A binder for this site has to satisfy several kinds of chemistry at once. The target presents the edge of a β-strand, whose backbone needs hydrogen-bond partners, beside a sheet surface where hydrophobic side chains lie among arginines and small polar residues. Covering the nonpolar surface risks stripping water from polar groups without giving them anything in return.

The target is a UbiC transcription regulator-associated domain-containing protein from unclassified Syntrophobacterales, and the sequence shown may be a single domain of it.

Target sequence: MKAQGLEVETKLILKEIIEPDEEITAALKLTKPVRALKIQRLRIVKGEPMALQTAFMPANLCENLMKEDLESQSLNRLFQEQCNIRLSRSEIWIEAPIISKKEKKLLGNPRVPLFLAVVGVTFDQDDKPVRFSRGIFRGDRVRLKISDSSVFELDYSSLLG

Starting design, an 86-residue minibinder: MIEIKLKKDGEVEVKADDDDDDDGSSIDIKSAKVYIKDGKIIVRIIVDANENFDYDDYSEGMEALLRLARVLLKFADRVKTKIEYE

Backbone model:
Amino acid sequence: MKAQGLEVETKLILKEIIEPDEEITAALKLTKPVRALKIQRLRIVKGEPMALQTAFMPANLCENLMKEDLESQSLNRLFQEQCNIRLSRSEIWIEAPIISKKEKKLLGNPRVPLFLAVVGVTFDQDDKPVRFSRGIFRGDRVRLKISDSSVFELDYSSLLG
Amino acid sequence: MIEIKLKKDGEVEVKADDDDDDDGSSIDIKSAKVYIKDGKIIVRIIVDANENFDYDDYSEGMEALLRLARVLLKFADRVKTKIEYE
């Protein structure tokens, strides 16, 4: 009944430097030898796993990140505070995913398996990509509320499903 | 609160803000588009990246973004619009 600030617990699943595949290499515009820091985090709200997020960034972008508390800190905040990287924008793609059995288990095997995949790239002020991320979010817990103040010119009733 | 505006050129303008801050708000969505690729409905969003909002975080702002995406995905699916496949 307290409806404000989310208290989010984060569990660090993975932190390692890898040689990424072609998709990630292209998204980050890496040059050889290609190496990326891969971080995977599980977000837990009120004891329920809500999101599994995997992020990739150039391995030599900022060595200080390996030393930081990645369970409690925002990557955007760390980029600016620890790496002196000024961010510009994120380009994000969202869809209903096919998720693996492992991903579903990490997300608590929900009774209503409604998920959203969020894939995106974040750029700095020089339009250089600094992070590629893929997140799987439980969509069944995101409350859908559509205000009657919508200015959408399409069929209004179809938004209230 | 989420406001959705369909612009003349087919782009969708989306505005989402905190209830207590409506002078620039914590999420600044620059554009949102819905399209079909390989039989899937995809929502593409461009948003400012700053220390107050990170789509790779879990926050009230991210929940707002996900609500918008669900609305757009549900809308495209239900109305069966004749969207050209690419």

All structures and effects on binding described here are computed estimates, presumably reasonable but not measured. At the start, the binder's fourth strand pairs with target residues S90 to I94, the following loop lies across the target's sheet, and a helix runs alongside. Each mutant is made from the best design so far and compared with it.

## Mutant 1: A69R

Binder A69, in the helix, rests against target I94. With A69R, predicted affinity falls far below that of the starting design.

The mutant cannot be placed on the target with confidence, so its contacts are unknown. A long, charged arginine probably cannot fit where a methyl group meets a hydrophobic side chain. The edit is discarded.

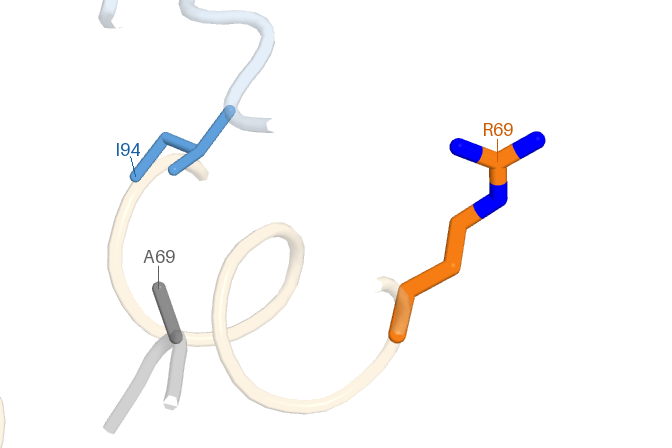
A69R beside target I94, with the mutant laid onto the earlier pose and the old side chain in gray, the new one in orange and the target in blue. In every panel, a dashed line is a polar contact in that particular model; the text counts only contacts that most of the models share.

## Mutant 2: L66Q

Binder L66, about a helical turn from A69, sits against target L116, F137 and V142. When it comes to L66Q, predicted binding gets much worse.

No reliable pose emerges. Glutamine is close to leucine in size, but its amide would likely lose water on this nonpolar patch without finding hydrogen-bond partners. L66 stays.

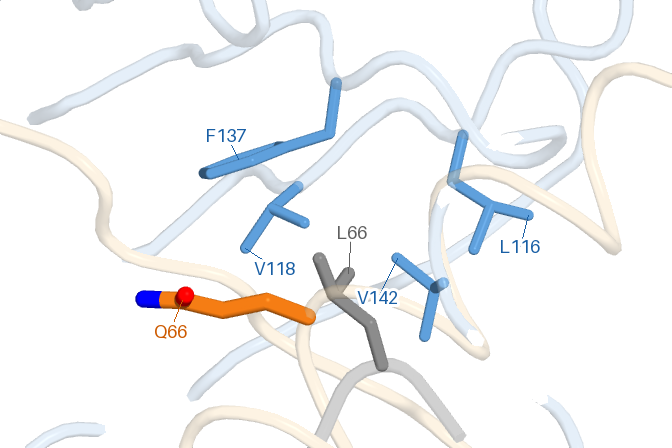
L66Q overlaid on the earlier pose, with target L116, V118, F137 and V142.

## Mutant 3: K40R and D56G

Binder K40, on the pairing strand, only grazes target E95. Binder D56, in the loop, forms a salt bridge with target R41, a hydrogen bond to S133, and backbone hydrogen bonds to R41, R43 and Q53. The predicted effect of K40R with D56G on binding is unfavorable.

The modelled arrangement is uncertain, and the edits are not tested separately. D56G is the likelier cause, since it removes a well-connected carboxylate and loosens the backbone, whereas K40R keeps the charge at a marginal position. Neither is kept.

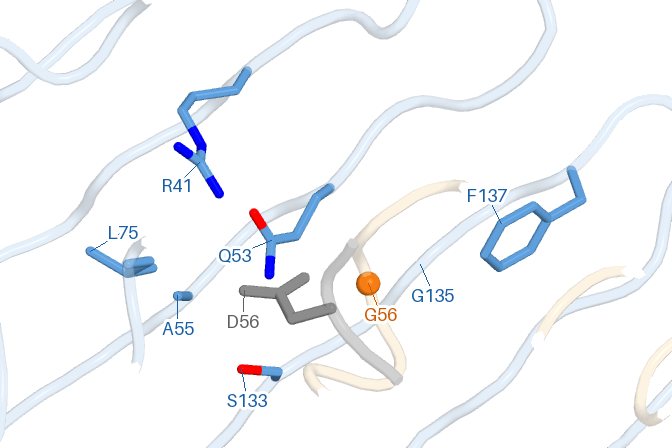
The D56G site, with target residues including R41, Q53, L75 and S133.

## Mutant 4: Y55I

Binder Y55, in the loop, lies against target S90, I92, V118, G120 and S133 and hydrogen-bonds to the backbone of G120. Carrying Y55I, the binder is predicted to interact more strongly than the starting design does.

I55 retains the contacts with I92, V118, G120 and S133, gives up the tyrosine's hydrogen bond, and bonds through its backbone to target Q53. Elsewhere, binder F53 gains contact with target I92, D56 with L75, and L65 with I94, while binder R67 loses target R143 and V71 loses L144 and I146. The smaller, branched side chain may let the loop settle more closely on the sheet. Y55I is carried forward.

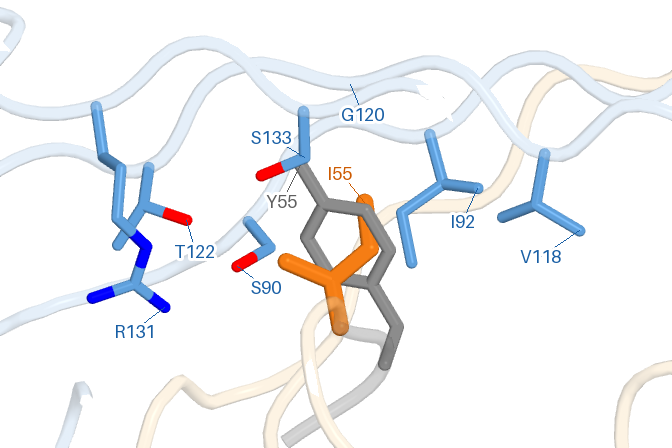
Y55I among target residues including S90, I92, V118, G120 and S133.

## Mutant 5: D54Q and Y58H

Binder D54 forms a salt bridge with target R131 and hydrogen bonds to S74 and the backbone of L75 and N76. Further along the loop, Y58 is surrounded by target L6, V8, R43, V45, M50, A51 and F137. For D54Q with Y58H, the predicted consequence for complex formation is a large loss.

There is no dependable pose to inspect. D54Q removes the charge that pairs with R131, and Y58H puts a smaller, more polar ring in a mostly hydrophobic pocket. Either could be responsible, and both are dropped.

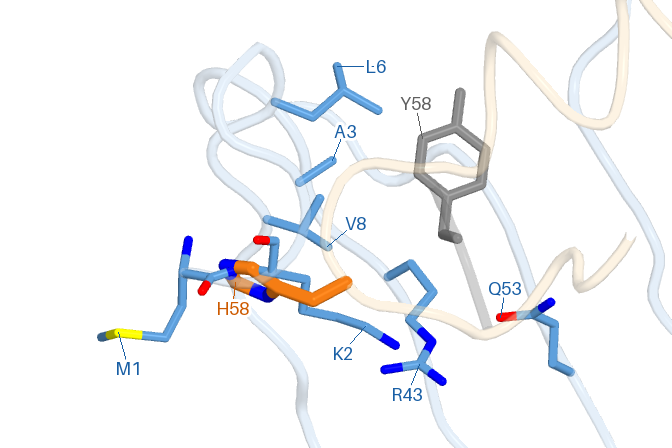
Y58H superimposed on the earlier pose, near target residues including L6, V8, R43 and Q53.

## Mutant 6: L6K

Binder L6, on the first strand, has no persistent target contact in the best design so far. In the L6K mutant, predicted recognition of the target is about the same.

K6 just brushes target F152. The position appears peripheral enough for a charge to remain in water. The edit is not retained.

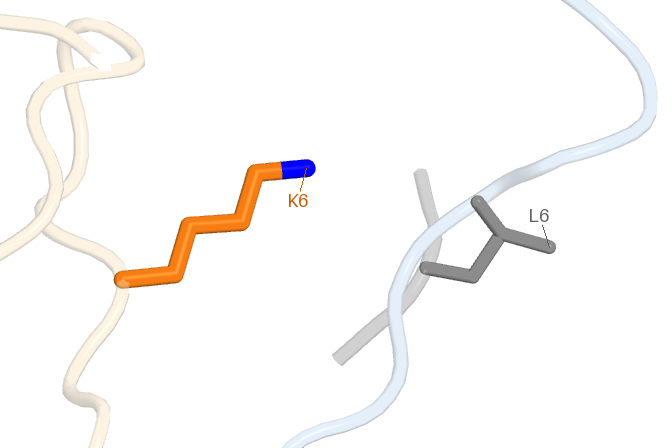
L6K with the old binder laid onto the new pose, and no target residue close enough to be drawn.

## Mutant 7: I46T

Binder I46, on the pairing strand, leans against target R89 and E91. With I46T, predicted affinity roughly matches that of the best design so far.

T46 makes only light contact with R89, S90 and E91, and binder R70 picks up target V142. Threonine is β-branched like isoleucine and suits a strand, so it probably preserves the backbone pairing, while the lost side-chain contact seems to matter little. I46 stays.

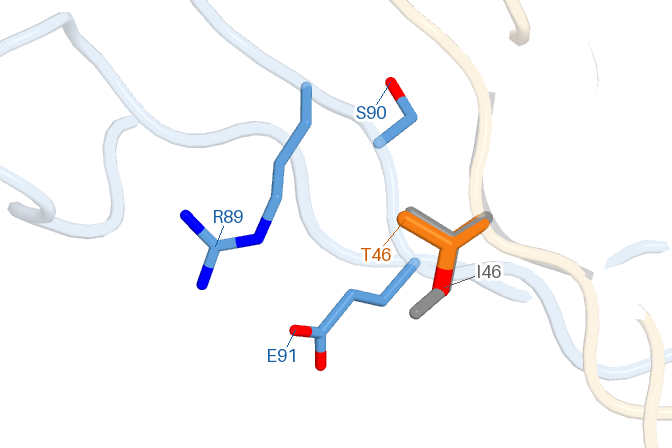
I46T opposite target R89, S90 and E91.

## Mutant 8: R44S

Binder R44, on the same face of that strand, forms a salt bridge with target E91 and lies against W93. With R44S, predicted binding stays about where it was.

S44 scarcely reaches target I92 and W93, and the salt bridge is gone. That ion pair evidently adds little, perhaps because water competes for both charges. The edit is set aside.

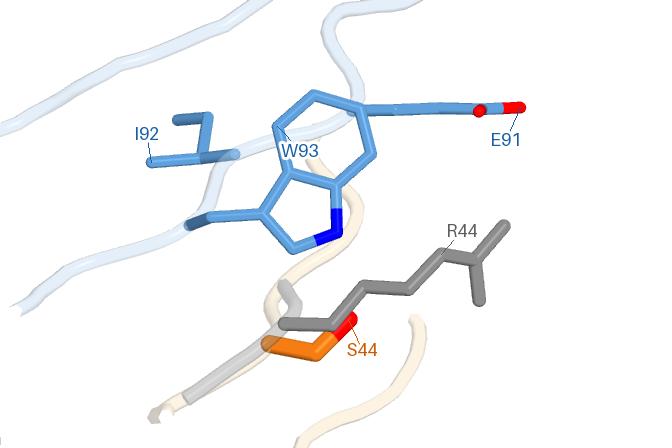
R44S across from target E91, I92 and W93.

## Mutant 9: I41M

Binder I41, early in the pairing strand, makes slight contact with target I94 and E95. The predicted effect of I41M on binding is essentially neutral.

M41 touches the same residues just as lightly, as might be expected of a hydrophobic exchange at the margin. Elsewhere, binder Y35 hydrogen-bonds to target W93, R67 meets R143, and R70 bonds to the backbone of V142, with no clear net benefit. I41 is kept.

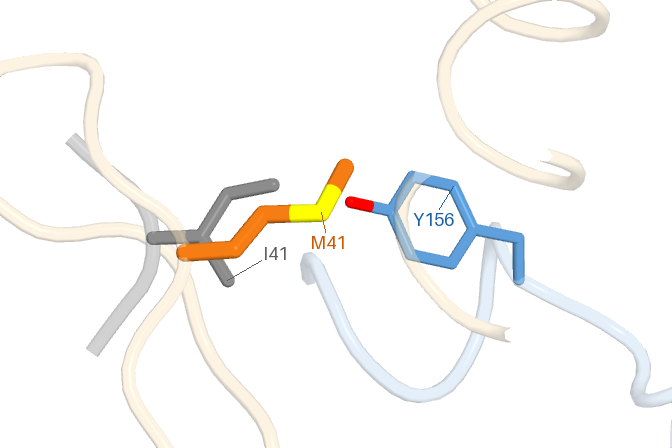
I41M with target Y156.

## Mutant 10: D48L and A49N

Binder D48, at the end of the pairing strand, skims target S88 and R89. Binder A49, which opens the loop, touches R89 and shares a backbone hydrogen bond with S88. Carrying D48L and A49N, the binder is predicted to interact more strongly than the best design so far.

L48 remains marginal. N49 keeps the backbone bond, contacts L87, S88 and R89, and adds hydrogen bonds to S90 and to the backbone of R89 and S90. The contacts of binder Y35, R67 and R70 seen with I41M reappear, while binder F53 and D54 lose hydrogen bonds to target N76, and D54 also loses its bond to S74.

An amide that secures the end of the paired strands is a plausible source of the gain, although no mutant separates it from D48L. Both edits are carried forward.

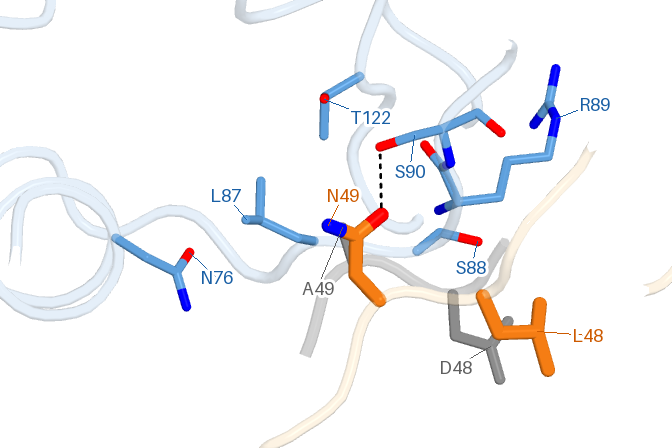
D48L and A49N near target residues including L87, S88, R89 and S90.

## Mutant 11: L66F

Binder L66 still sits against target L116, F137 and V142. For L66F, the predicted consequence for complex formation is a large loss.

F66 keeps those neighbors and also reaches target V118, while binder R67 loses contact with R143. The contacts alone do not explain so large a drop, but the rigid ring may be too bulky for the helix to seat well. Together with L66Q, this suggests that the patch selects for shape as well as hydrophobicity. The edit is discarded.

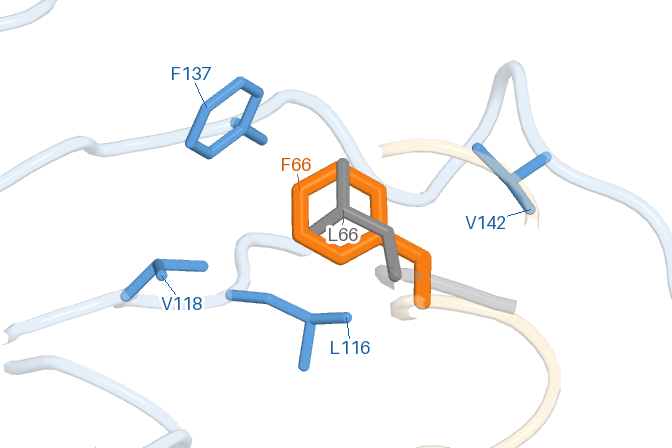
L66F against target L116, V118, F137 and V142.

## Mutant 12: I55L and D57L

Binder I55 contacts target I92, V118, G120 and S133 and bonds through its backbone to Q53, while binder D57 hydrogen-bonds to target S74. In the mutant with I55L and D57L, predicted recognition is far poorer than in the best design so far.

Its position on the target is unresolved. Leucine at 55 branches differently from isoleucine and may fit less well, and leucine at 57 has no side-chain group to bond with S74. Their effects cannot be separated, and neither edit is kept.

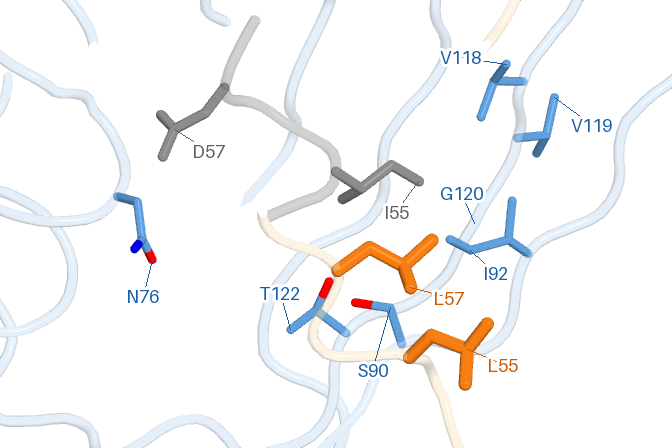
I55L and D57L laid onto the earlier pose, with target residues including N76, I92, V118 and G120.

## Mutant 13: S59N

Binder S59, where the loop meets the helix, makes only glancing contact with target L6. With S59N, predicted affinity drops sharply relative to the best design so far.

No trustworthy pose is obtained, and so faint a contact does not account for the result. Serine may help start the helix or fit a tight turn in a way that asparagine cannot. S59 stays.

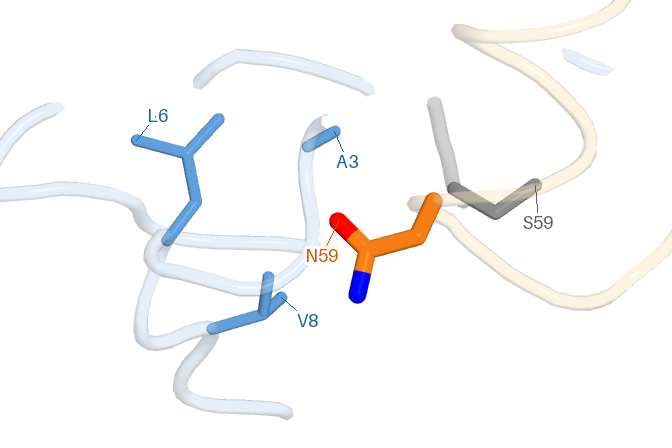
S59N near target A3, L6 and V8.

## Mutant 14: D57P

Binder D57 hydrogen-bonds to target S74 from the middle of the loop. With D57P, predicted binding gets much worse.

The complex again cannot be modelled with confidence. Proline removes the carboxylate and the backbone NH and restricts the loop's shape. The earlier mutant containing D57L also fared badly, which is consistent with a need for aspartate here, although proline could disrupt the loop through geometry alone. The edit is dropped.

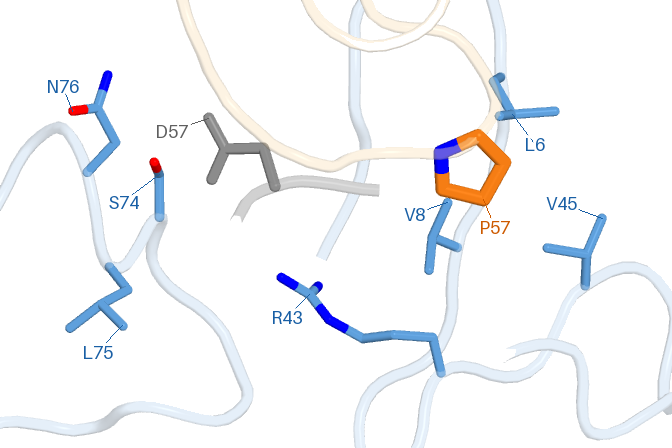
D57P overlaid on the earlier pose, with target residues including R43, S74, L75 and N76.

## Mutant 15: R44H

Binder R44 still pairs its charge with target E91 and lies against W93. The predicted effect of R44H on binding is favorable.

H44 hydrogen-bonds to E91 and rests against both E91 and W93. Binder I42 gains contact with target E95, while Y35 loses its bond to W93 and I55 loses contact with G120. R44S already suggested that the salt bridge is dispensable. A compact ring may improve on both serine and arginine by fitting against these neighbors with little flexibility to lose. R44H is carried forward.

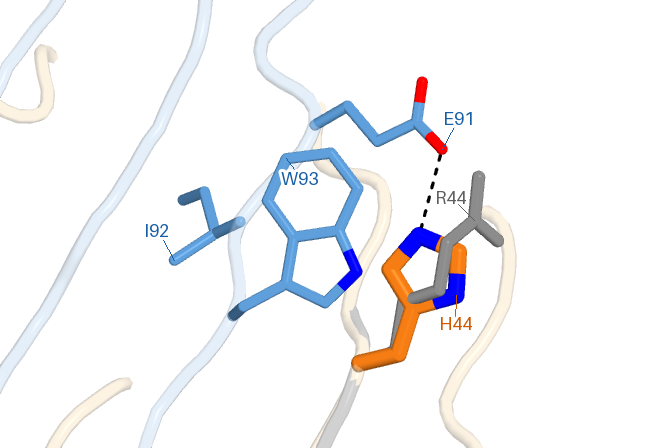
R44H beside target E91, I92 and W93.

## The resulting design

The best design overall carries R44H, D48L, A49N and Y55I. It is predicted to bind far better than the starting design, and its interface is modelled with confidence.

Final sequence: MIEIKLKKDGEVEVKADDDDDDDGSSIDIKSAKVYIKDGKIIVHIIVLNNENFDIDDYSEGMEALLRLARVLLKFADRVKTKIEYE

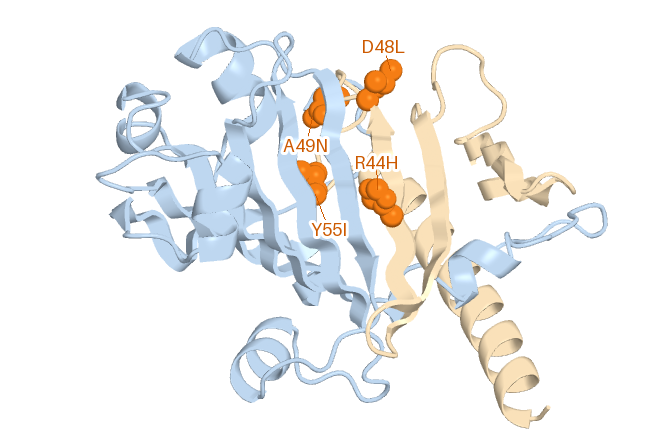
The whole final complex, with the target in pale blue, the binder in pale orange and the side chains that differ from the start as orange spheres.

## What the target wants

The predictions favor a binder strand whose backbone, at V43, I45, V47 and N49, pairs with target I94, I92, S90 and S88. Along it they favor histidine at binder position 44, against target E91 and W93, and asparagine at 49, tested only together with leucine at 48. Binder positions 6, 41 and 46 tolerate the substitutions tried.

In the binder's loop, the predictions favor isoleucine over tyrosine at 55, facing target I92 and V118. They also support keeping D54 and D56 near the target's arginines, D57 by target S74, and Y58 in its largely hydrophobic pocket, although the evidence for D54, D56 and Y58 comes from paired edits. Proline at 57 and asparagine at 59 are best avoided.

On the binder's helix, the predictions favor close-fitting nonpolar side chains, with leucine at 66 against target L116, F137 and V142, and alanine at 69 against target I94. A polar amide or an aromatic ring at 66, or a long charged side chain at 69, is expected to weaken binding severely.